# Mutating a nanobody against a DUF2945 domain-containing protein

Target, from an Alphaproteobacteria bacterium: MAKSLHLHAPGTPVSWRWGSATAHGVIESVHTESITITSKGTQVTRHGKPHNPAYLIVQPHHAHKVLKLHSEVSETP

Starting nanobody, numbered sequentially along the chain: QVQLVESGGGLVQAGGSLTLSCVASGRTSSIIILGWFRQAPGKEREFVAAIIKRTGSPNYADSVKGRFTISRDDAKNTVYLQMNSLKPEETAVYYCAAVVPSSSRSGGDLYQYWGQGTQVTVSS

In silico complex, binder last:
């Protein structure tokens, strides 16, 4: 995997657009294959790839987890 | 594999201040979030504040924002909760908790490790 892609490791804080706001979370795990989770009773699937992995993301004040591709998030400073 | 020990609880008058400490031990390098929760008798446990281990970035419940401050001392594996302008309704057992990466794909028990709690009593 090319290091110039800036892939994120577990523990990395990230952000993404959520409606008109920016949501924040912390990467729990990295998946280079298809992954499905249940969030609020709904199944969510992302098709991770080596160059665009799926991140399982946790938020400190929410009980549910979020699933986003590398292309959908930004590292939070 | 992670142990959490809270301290600093006690009796304080309304409007007063108190600092809680949480010392982590064991496999502390696996922790990604440290948080504080509280539970009053007969009520559900509620989120108070959390800190992202890597960056020190804080998160607060709306009810405490502006009055409570979470901070850390990485050299001591310790997280602090400074509580100012305390209200009687904030009387509760306060728990330190940690998030560690897991194989679980659903939410539920996000915080896997918990301390035994420290009692905070705010008198009116």
């Amino acid at each position: 995997m090319a290091k110039s892609l800036h892939l994120h490791a577990p523990g990395t804080p990230v952000s993404w657009r959520w409606g008109s706001a920016t949501a924040h979370g912390v990467i729990e795990s990295v998946h280079t294959e298809s992954i499905t989770i249940t969030s609020k009773g709904t199944q969510v699937t992302r098709h991770g790839k080596p160059h665009n992995p799926a991140y399982l993301i946790v938020q400190p004040h929410h009980a549910h987890k979020v699933l986003k591709l590398h292309s959908e998030v930004s590292e939070t400073p | 594999q992670v142990q959490l020990v809270e301290s600093g609880g006690g009796l304080v008058q309304a409007g007063g201040s108190l600092t809680l400490s949480c010392v982590a031990s064991g496999r502390t390098s696996s922790i990604i979030i440290l948080g504080w929760f509280r539970q009053a008798p007969g009520k559900e446990r509620e989120f108070v504040a959390a800190i992202i281990k890597r960056t020190g970035s804080p998160n607060y419940a709306d009810s405490v924002k502006g009055r409570f401050t979470i901070s850390r001392d990485d050299a001591k594996n310790t997280v602090y909760l400074q509580m100012n302008s305390l209200k009687p309704e904030e009387t509760a057992v306060y728990y330190c908790a940690a998030v560690v990466p897991s194989s679980s794909r659903s939410g539920g028990d996000l915080y896997q490790y918990w301390g035994q709690g420290t009692q905070v009593t705010v008198s009116s």

All structures and outcomes here were computed predictions, untested by experiment.

## Trial 1

The nanobody received glycine in place of Ser106, a CDR3 residue that grazed the target's Thr38 and Lys65. The variant was flagged as probably binding more loosely than the starting design, which remained the current lead. It could not be placed reliably on the target, perhaps because glycine made the loop more flexible.

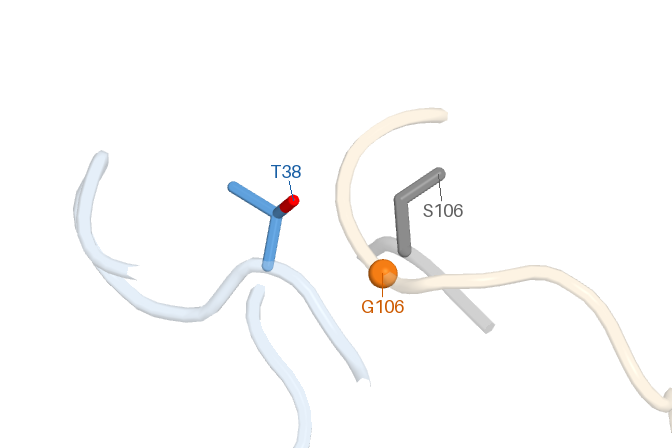
Glycine in place of Ser106 near Thr38, with the old side chain gray, the new one orange and target residues blue. Throughout, dashed lines are the polar contacts of just the one model drawn; the text follows the consensus of the predictions, so the two can differ.

## Trial 2

This trial put phenylalanine in place of Ile52, lysine in place of Arg54 and glutamate in place of Ser102. In CDR2, Ile52 lay against the target's Val26, while Arg54 touched Gly11 and Thr12 and formed a salt bridge with Glu75. Ser102 hydrogen-bonded to the target's Glu28.

Predicted binding favored the current lead, and the variant's position was uncertain. Repulsion from the target's Glu28 or crowding by the ring was possible, but neither was isolated.

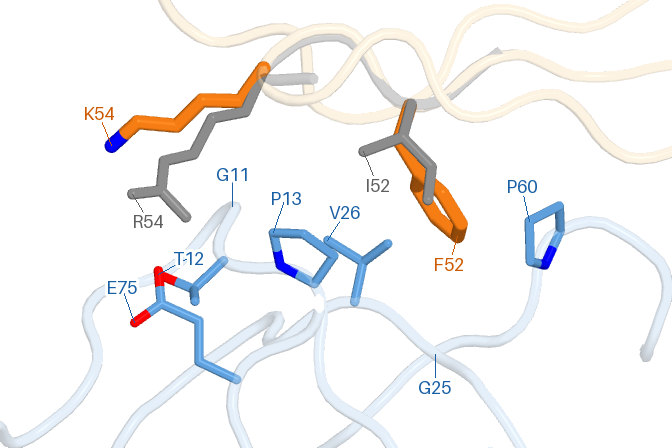
Lys54 and Phe52 overlaid on the earlier pose, near the target's Gly11, Thr12, Val26 and Glu75.

## Trial 3

Next came tyrosine in place of Arg54, aspartate in place of Ser106 and phenylalanine in place of Tyr111, which hydrogen-bonded to the backbone of the target's Pro60. The variant was modelled as a poorer binder than the current lead and had no dependable pose. It lacked the groups needed for that bond and the Glu75 salt bridge, but the cause remained unresolved.

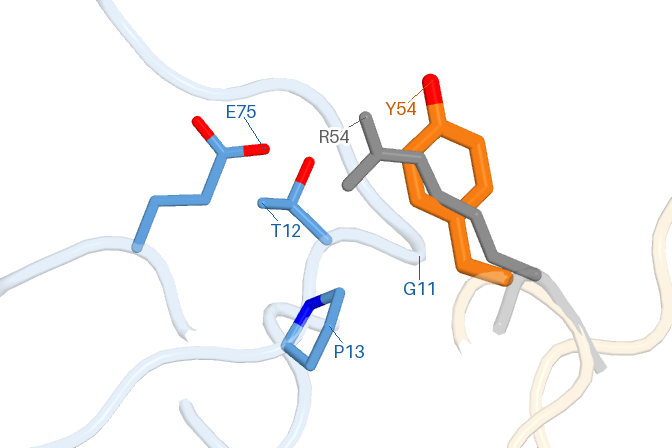
Tyr54 overlaid on the earlier pose, near the target's Gly11, Thr12 and Glu75.

## Trial 4

The mutation was alanine in place of Gly108, a CDR3 residue that brushed the target's Ala63. For this variant, predicted binding improved, and it became the current lead. Ala108 formed a backbone-to-backbone hydrogen bond with Ala63. Alanine permits fewer conformations than glycine, so it may have steadied the loop in a suitable shape.

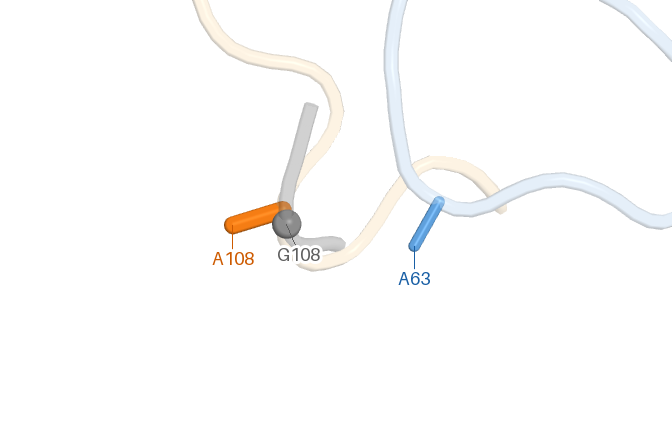
Alanine in place of Gly108, beside the target's Ala63.

## Trial 5

This variant carried glutamine in place of Ile32, threonine in place of Gly107 and leucine in place of Ala108. Ile32, in CDR1, rested on the target's Gly11, Val26 and Glu28, and the other two bonded to the backbone of its Ala63.

With these mutations, predicted binding weakened sharply, and they were discarded. No trustworthy complex emerged. Lost nonpolar contact in CDR1 or added bulk in CDR3 could have been responsible.

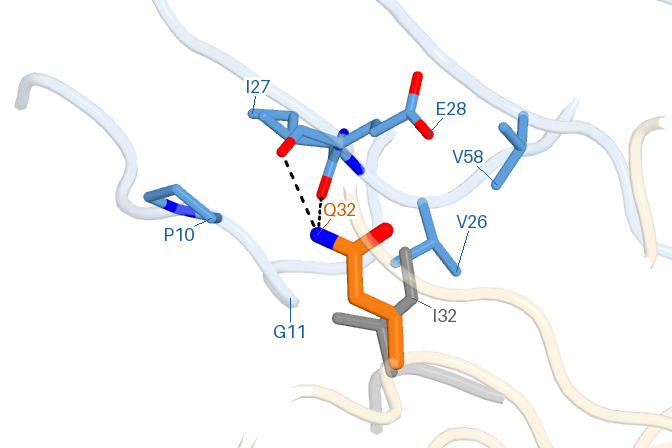
Glutamine in place of Ile32, near the target's Gly11, Val26 and Glu28.

## Trial 6

CDR3 received phenylalanine in place of Arg105, tyrosine in place of Leu110 and threonine in place of Tyr111. The old residues met the target at Ile35 and Ile37, at Val58, and at Pro60, respectively. The prediction was for far looser binding than the current lead's. Without a reliable pose, the loss could not be traced to any one of these reshaped contacts.

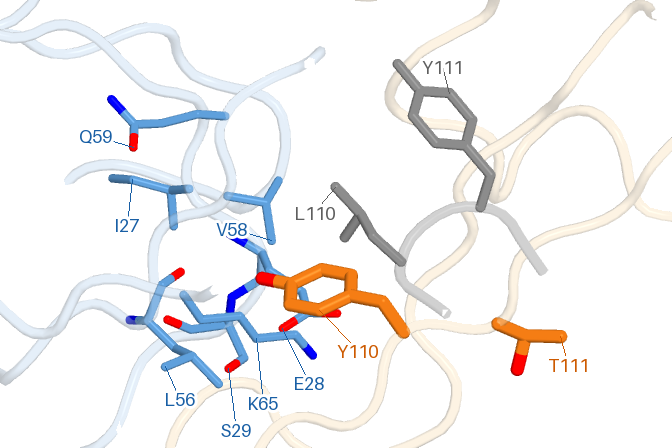
Tyr110 and Thr111 overlaid on the earlier pose, near the target's Leu56, Val58 and Lys65.

## Trial 7

The mutations were serine in place of Ile52, valine in place of Ser106 and serine in place of Gly107, at positions facing the target's Val26, Thr38 and Ala63, respectively. The current lead held a large advantage in predicted binding. The variant could not be positioned with confidence. Serine offered less nonpolar surface to the target's Val26, though the CDR3 mutations may also have mattered.

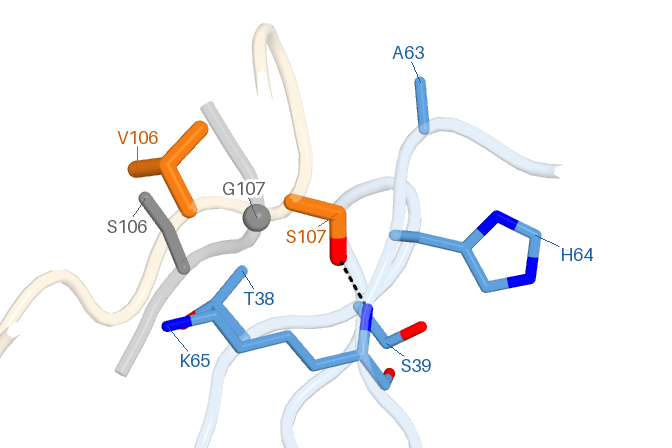
Ser107 and Val106, near the target's Thr38, Ala63 and Lys65.

## Trial 8

This trial combined lysine in place of Arg54, alanine in place of Gly107 and proline in place of Leu110. In the current lead, Arg54 touched the target's Gly11 and hydrogen-bonded to Thr12, Gly107 bonded to the backbone of Ala63, and Leu110 lay against Val58. The variant was predicted to be a far better binder and became the current lead.

Lys54 kept the bond to Thr12. Ala107 paired its backbone with the target's Thr38 and Lys65, bonded to His64, and nestled against Ser39 and Lys65. Pro110 touched the target's Val58, Ala63, His64 and Lys65. Elsewhere in the nanobody, Ile33 and Val99 reached Val58 and framework Phe37 reached Ala63, although Ser104 lost its bond to Lys65. Alanine and proline both restrict the backbone and may have seated CDR3 more closely, but no mutation could be credited alone.

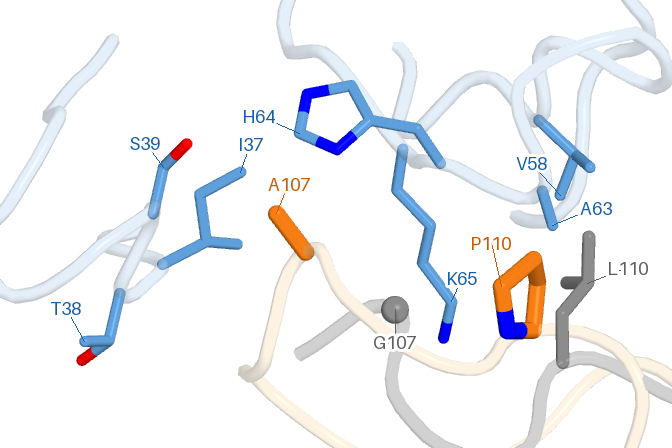
Ala107 and Pro110, among the target's Thr38, Ser39, Val58, Ala63, His64 and Lys65.

## Trial 9

The nanobody received aspartate in place of Ser104, glutamine in place of Arg105 and phenylalanine in place of Tyr111. Ser104 skimmed the target's Leu56 and Lys65. Arg105 lay along Ile35 and Ile37 and bonded to the backbone of Thr38, while Tyr111 met Pro60 and Ala63.

Predicted binding deteriorated greatly, so the current lead stood. Asp104 only grazed the target's Lys65, and Phe111 touched only Pro60. Gln105 gained a bond to the target's His31 but left Ile37 and Thr38, and Ala107 lost Thr38 and Ser39. The loop appeared to have peeled away from that strand.

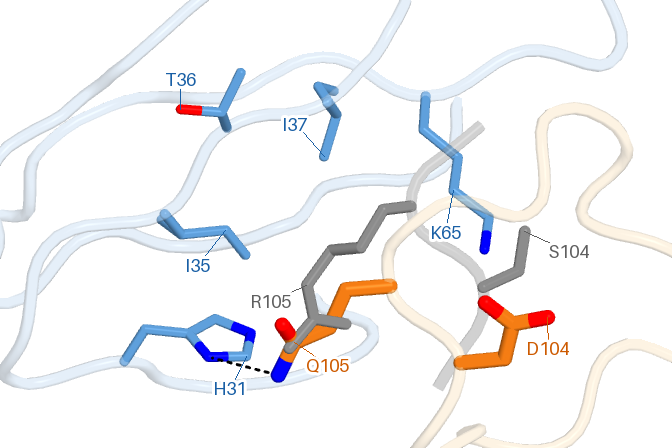
Gln105 and Asp104, near the target's His31, Ile35, Ile37 and Lys65.

## Trial 10

The single mutation was asparagine in place of Ser106, still at the margin of the target's Thr38 and Lys65. With asparagine, predicted binding held about steady, and the current lead was retained. The contacts remained faint, suggesting that either small, neutral polar residue served here.

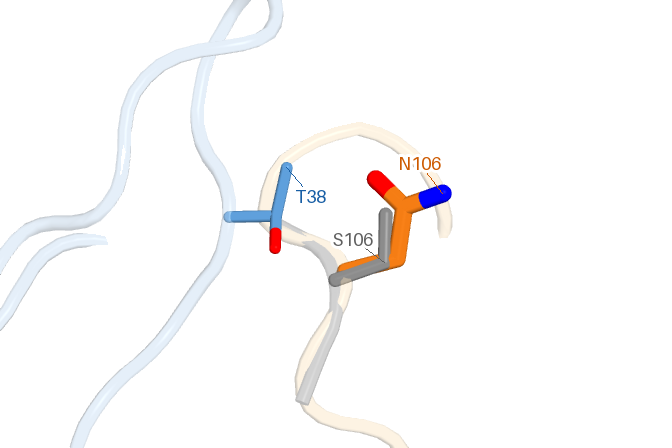
Asparagine in place of Ser106, near the target's Thr38.

## Trial 11

Asparagine in place of Ser106 was now joined by phenylalanine in place of Tyr111 and asparagine in place of Gln112. Tyr111 bonded to the backbone of the target's Pro60 and touched Ala63, while Gln112 brushed Glu28. The variant was flagged as probably binding more tightly and became the current lead.

Phe111 rested on the target's Pro60 and Ala63, Asn112 made no lasting contact, and Ser104 regained its bond to Lys65. The tyrosine hydroxyl thus seemed dispensable on this nonpolar patch. Since Asn106 alone had changed little, the gain probably involved position 111 or 112.

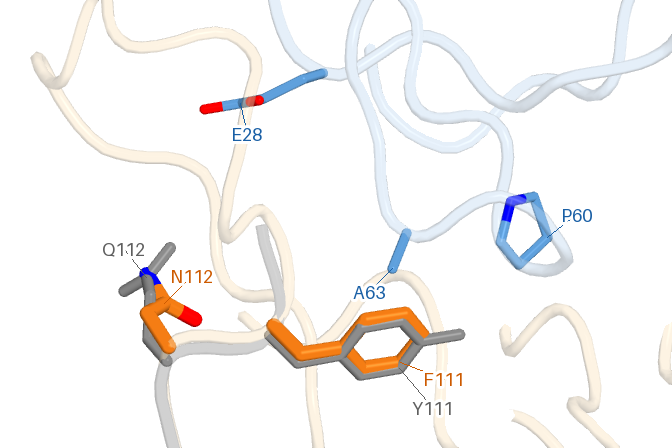
Phe111 and Asn112, near the target's Glu28, Pro60 and Ala63.

## Trial 12

This variant had lysine in place of Ile32, aspartate in place of Asn59 and glycine in place of Ser102. Ile32 touched the target's Gly11 and Glu28, Asn59 grazed Pro60, and the backbone of Ser102 bonded to Glu28. Predicted binding strongly favored the current lead, and no convincing pose was found. Charges beside nonpolar surfaces and a more flexible loop were both plausible causes.

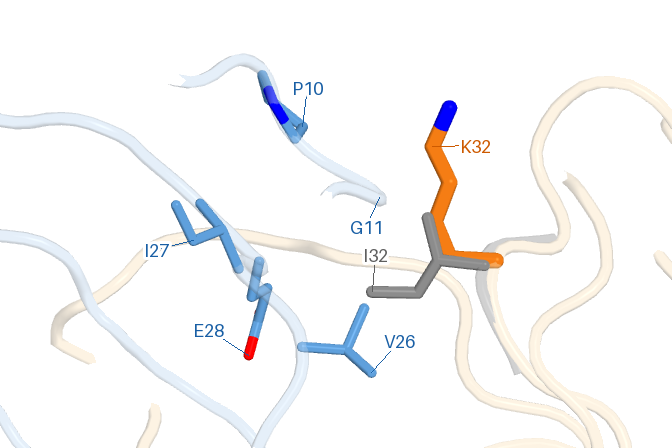
Lys32 overlaid on the earlier pose, near the target's Gly11, Val26 and Glu28.

## Trial 13

The mutations were arginine in place of Lys54, valine in place of Asn59 and aspartate in place of Ser102, facing the target's Thr12, Pro60 and Glu28, respectively. The variant was modelled as on par with the current lead and was not adopted.

Arg54 reproduced lysine's contacts, and Val59 settled against the target's Pro60. Asp102 kept the backbone bond and formed a salt bridge with the target's Lys65, but sat near the like-charged Glu28, and Ser104 lost its bond. Gains and losses may have cancelled.

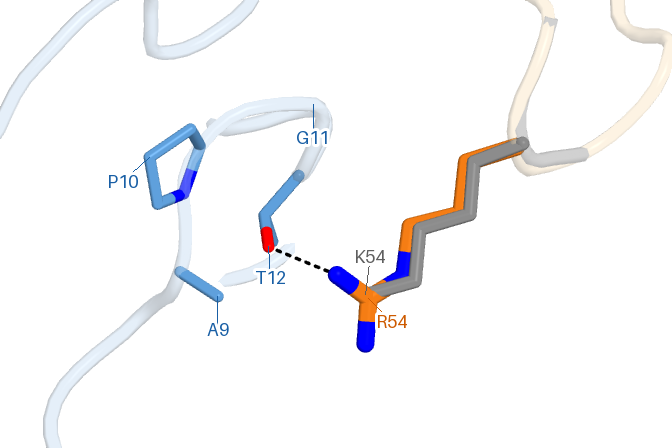
Arginine in place of Lys54, beside the target's Gly11 and Thr12.

## Trial 14

This trial put asparagine in place of Ala107, which fitted against the target's Ser39 and Lys65 and paired with the backbones of Thr38 and Lys65. Predicted binding deteriorated severely, and alanine stayed.

Asn107 made hydrogen bonds to the target's Ser39, His64 and Lys65, but backbone pairing with Lys65 disappeared. The nanobody's Phe37 and Phe111 lost Ala63, and Ser104 lost Lys65. The larger side chain probably displaced the loop, costing more than its new bonds returned.

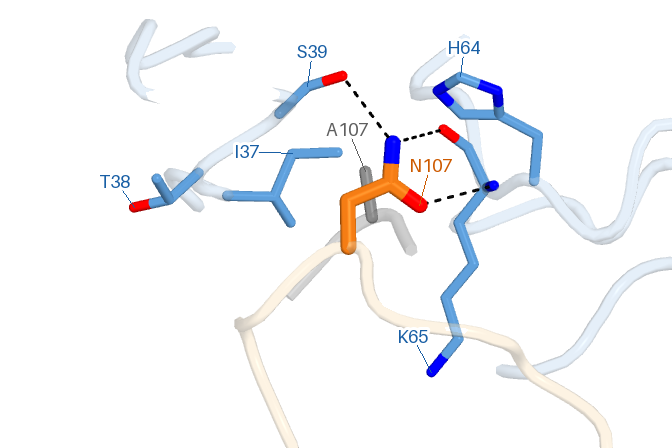
Asparagine in place of Ala107, among the target's Thr38, Ser39, His64 and Lys65.

## Trial 15

The mutation was arginine in place of Ile32, which lay on the target's Gly11 and Glu28. With arginine, predicted binding weakened drastically, leaving the current lead unchanged. The variant had no credible pose despite a charge complementary to Glu28. Together with the glutamine and lysine variants, this suggested a need for a compact nonpolar side chain.

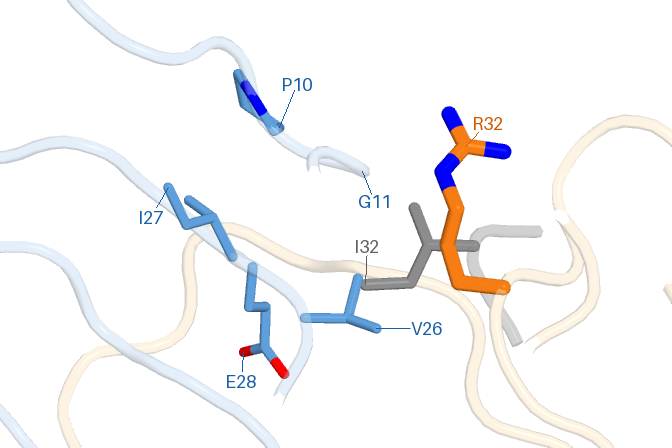
Arginine in place of Ile32, near the target's Gly11, Val26 and Glu28.

## Trial 16

CDR3 received tryptophan in place of Arg105, valine in place of Pro110 and tyrosine in place of Phe111. The old residues covered the target's Ile35 and Ile37, its Val58 and Ala63 through Lys65, and its Pro60 and Ala63, respectively. The prediction was for looser binding than the current lead's.

Trp105 and Val110 preserved their predecessors' contacts, Tyr111 bonded to the target's Pro60, and Asp109 gained a bond to Lys65. However, the nanobody's Phe37 and Val99 lost Ala63 and Val58, hinting at a poorer fit around the mutated residues.

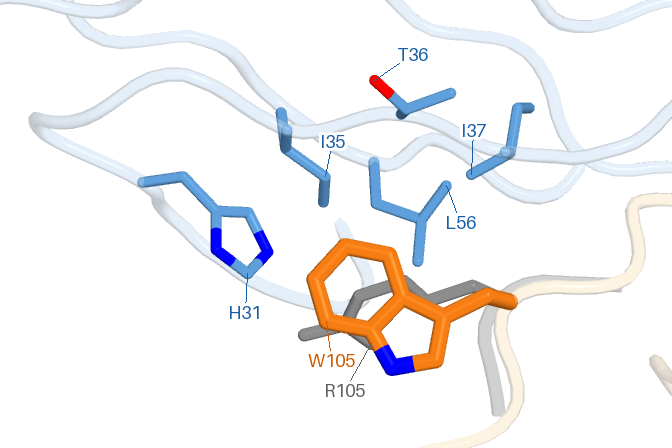
Tryptophan in place of Arg105, near the target's His31, Ile35 and Ile37.

## Trial 17

Next came phenylalanine in place of Val99, tyrosine in place of Arg105 and glutamate in place of Pro110. Val99 and Pro110 both touched the target's Val58, while Arg105 lay along Ile35 and Ile37. The current lead had a wide advantage in predicted binding, and the variant's placement was unreliable. Bulk and charge beside Val58 may have disrupted the nonpolar contact, though neither was tested alone.

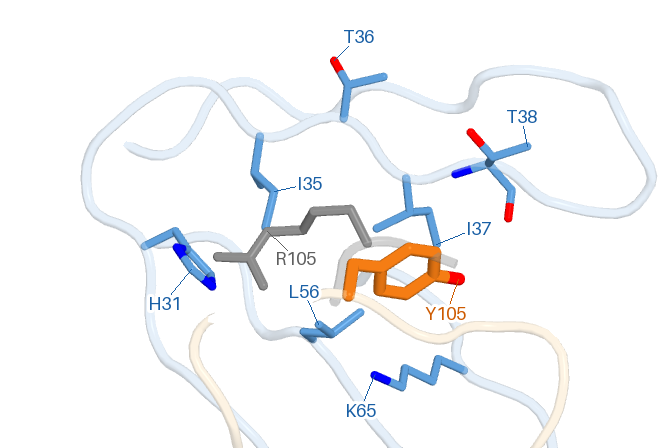
Tyr105 overlaid on the earlier pose, near the target's Ile35, Ile37 and Thr38.

## Trial 18

This variant carried serine in place of Asn59, lysine in place of Ser104 and proline in place of Ala107. Asn59 grazed the target's Pro60, the backbone of Ser104 bonded to Lys65, and Ala107 paired with Thr38 and Lys65. It was predicted to be a far poorer binder than the current lead.

Ser59 still grazed Pro60, but Lys104 made no stable contact and Pro107 only skimmed Lys65. Arg105 also lost the target's Ile37 and Thr38. Proline lacks a backbone amide hydrogen, which probably undermined the pairing, and Lys104 may have been repelled by the target's Lys65.

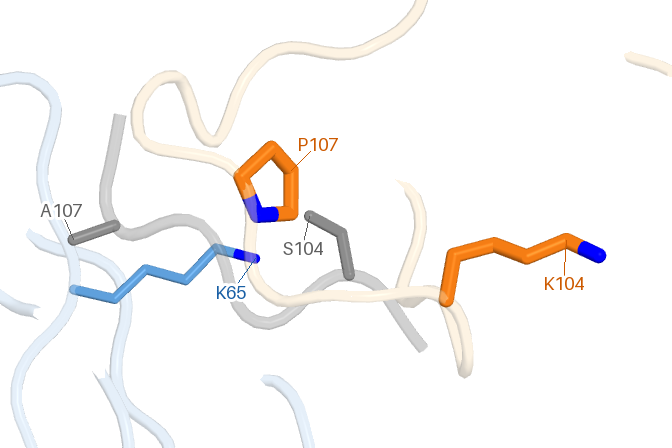
Pro107 and Lys104 near the target's Lys65, with the old binder overlaid on the new pose.

## What the target wants from a binder

The best design came from trial 11. It carried Lys54, Asn106, Ala107, Ala108, Pro110, Phe111 and Asn112, had a confidently modelled interface, and was predicted to bind far better than the starting nanobody.

Final sequence: QVQLVESGGGLVQAGGSLTLSCVASGRTSSIIILGWFRQAPGKEREFVAAIIKKTGSPNYADSVKGRFTISRDDAKNTVYLQMNSLKPEETAVYYCAAVVPSSSRNAADPFNYWGQGTQVTVSS

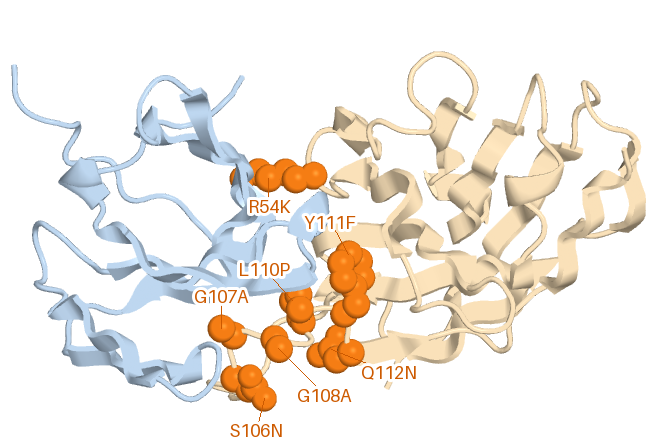
The final complex, with the target pale blue, the nanobody pale orange and side chains that differ from the start shown as orange spheres.

The predictions favored a conformationally restrained CDR3 that paired its backbone with the target's Thr38 and Lys65. The nanobody did best with alanine at 107 and 108, proline at 110 and a long arginine at 105, lying along the target's Ile35 and Ile37. Ser102 and Ser104 added backbone bonds to the target's Glu28 and Lys65.

Nonpolar side chains carried much of the rest. The nanobody's Ile33, Phe37, Phe47, Val99, Pro110 and Phe111 covered the target's patch around Val58, Pro60 and Ala63, while Ile32 and Ile52 met the surface around Gly11 and Val26. Nanobody position 54 appeared to accept lysine or arginine, and 106 serine or asparagine.

The predictions argued against long polar or charged residues at 32, glycine at 106 and asparagine at 107, with proline there also suspect. They did not favor extra hydrogen bonds that came at the expense of backbone pairing and close nonpolar fit.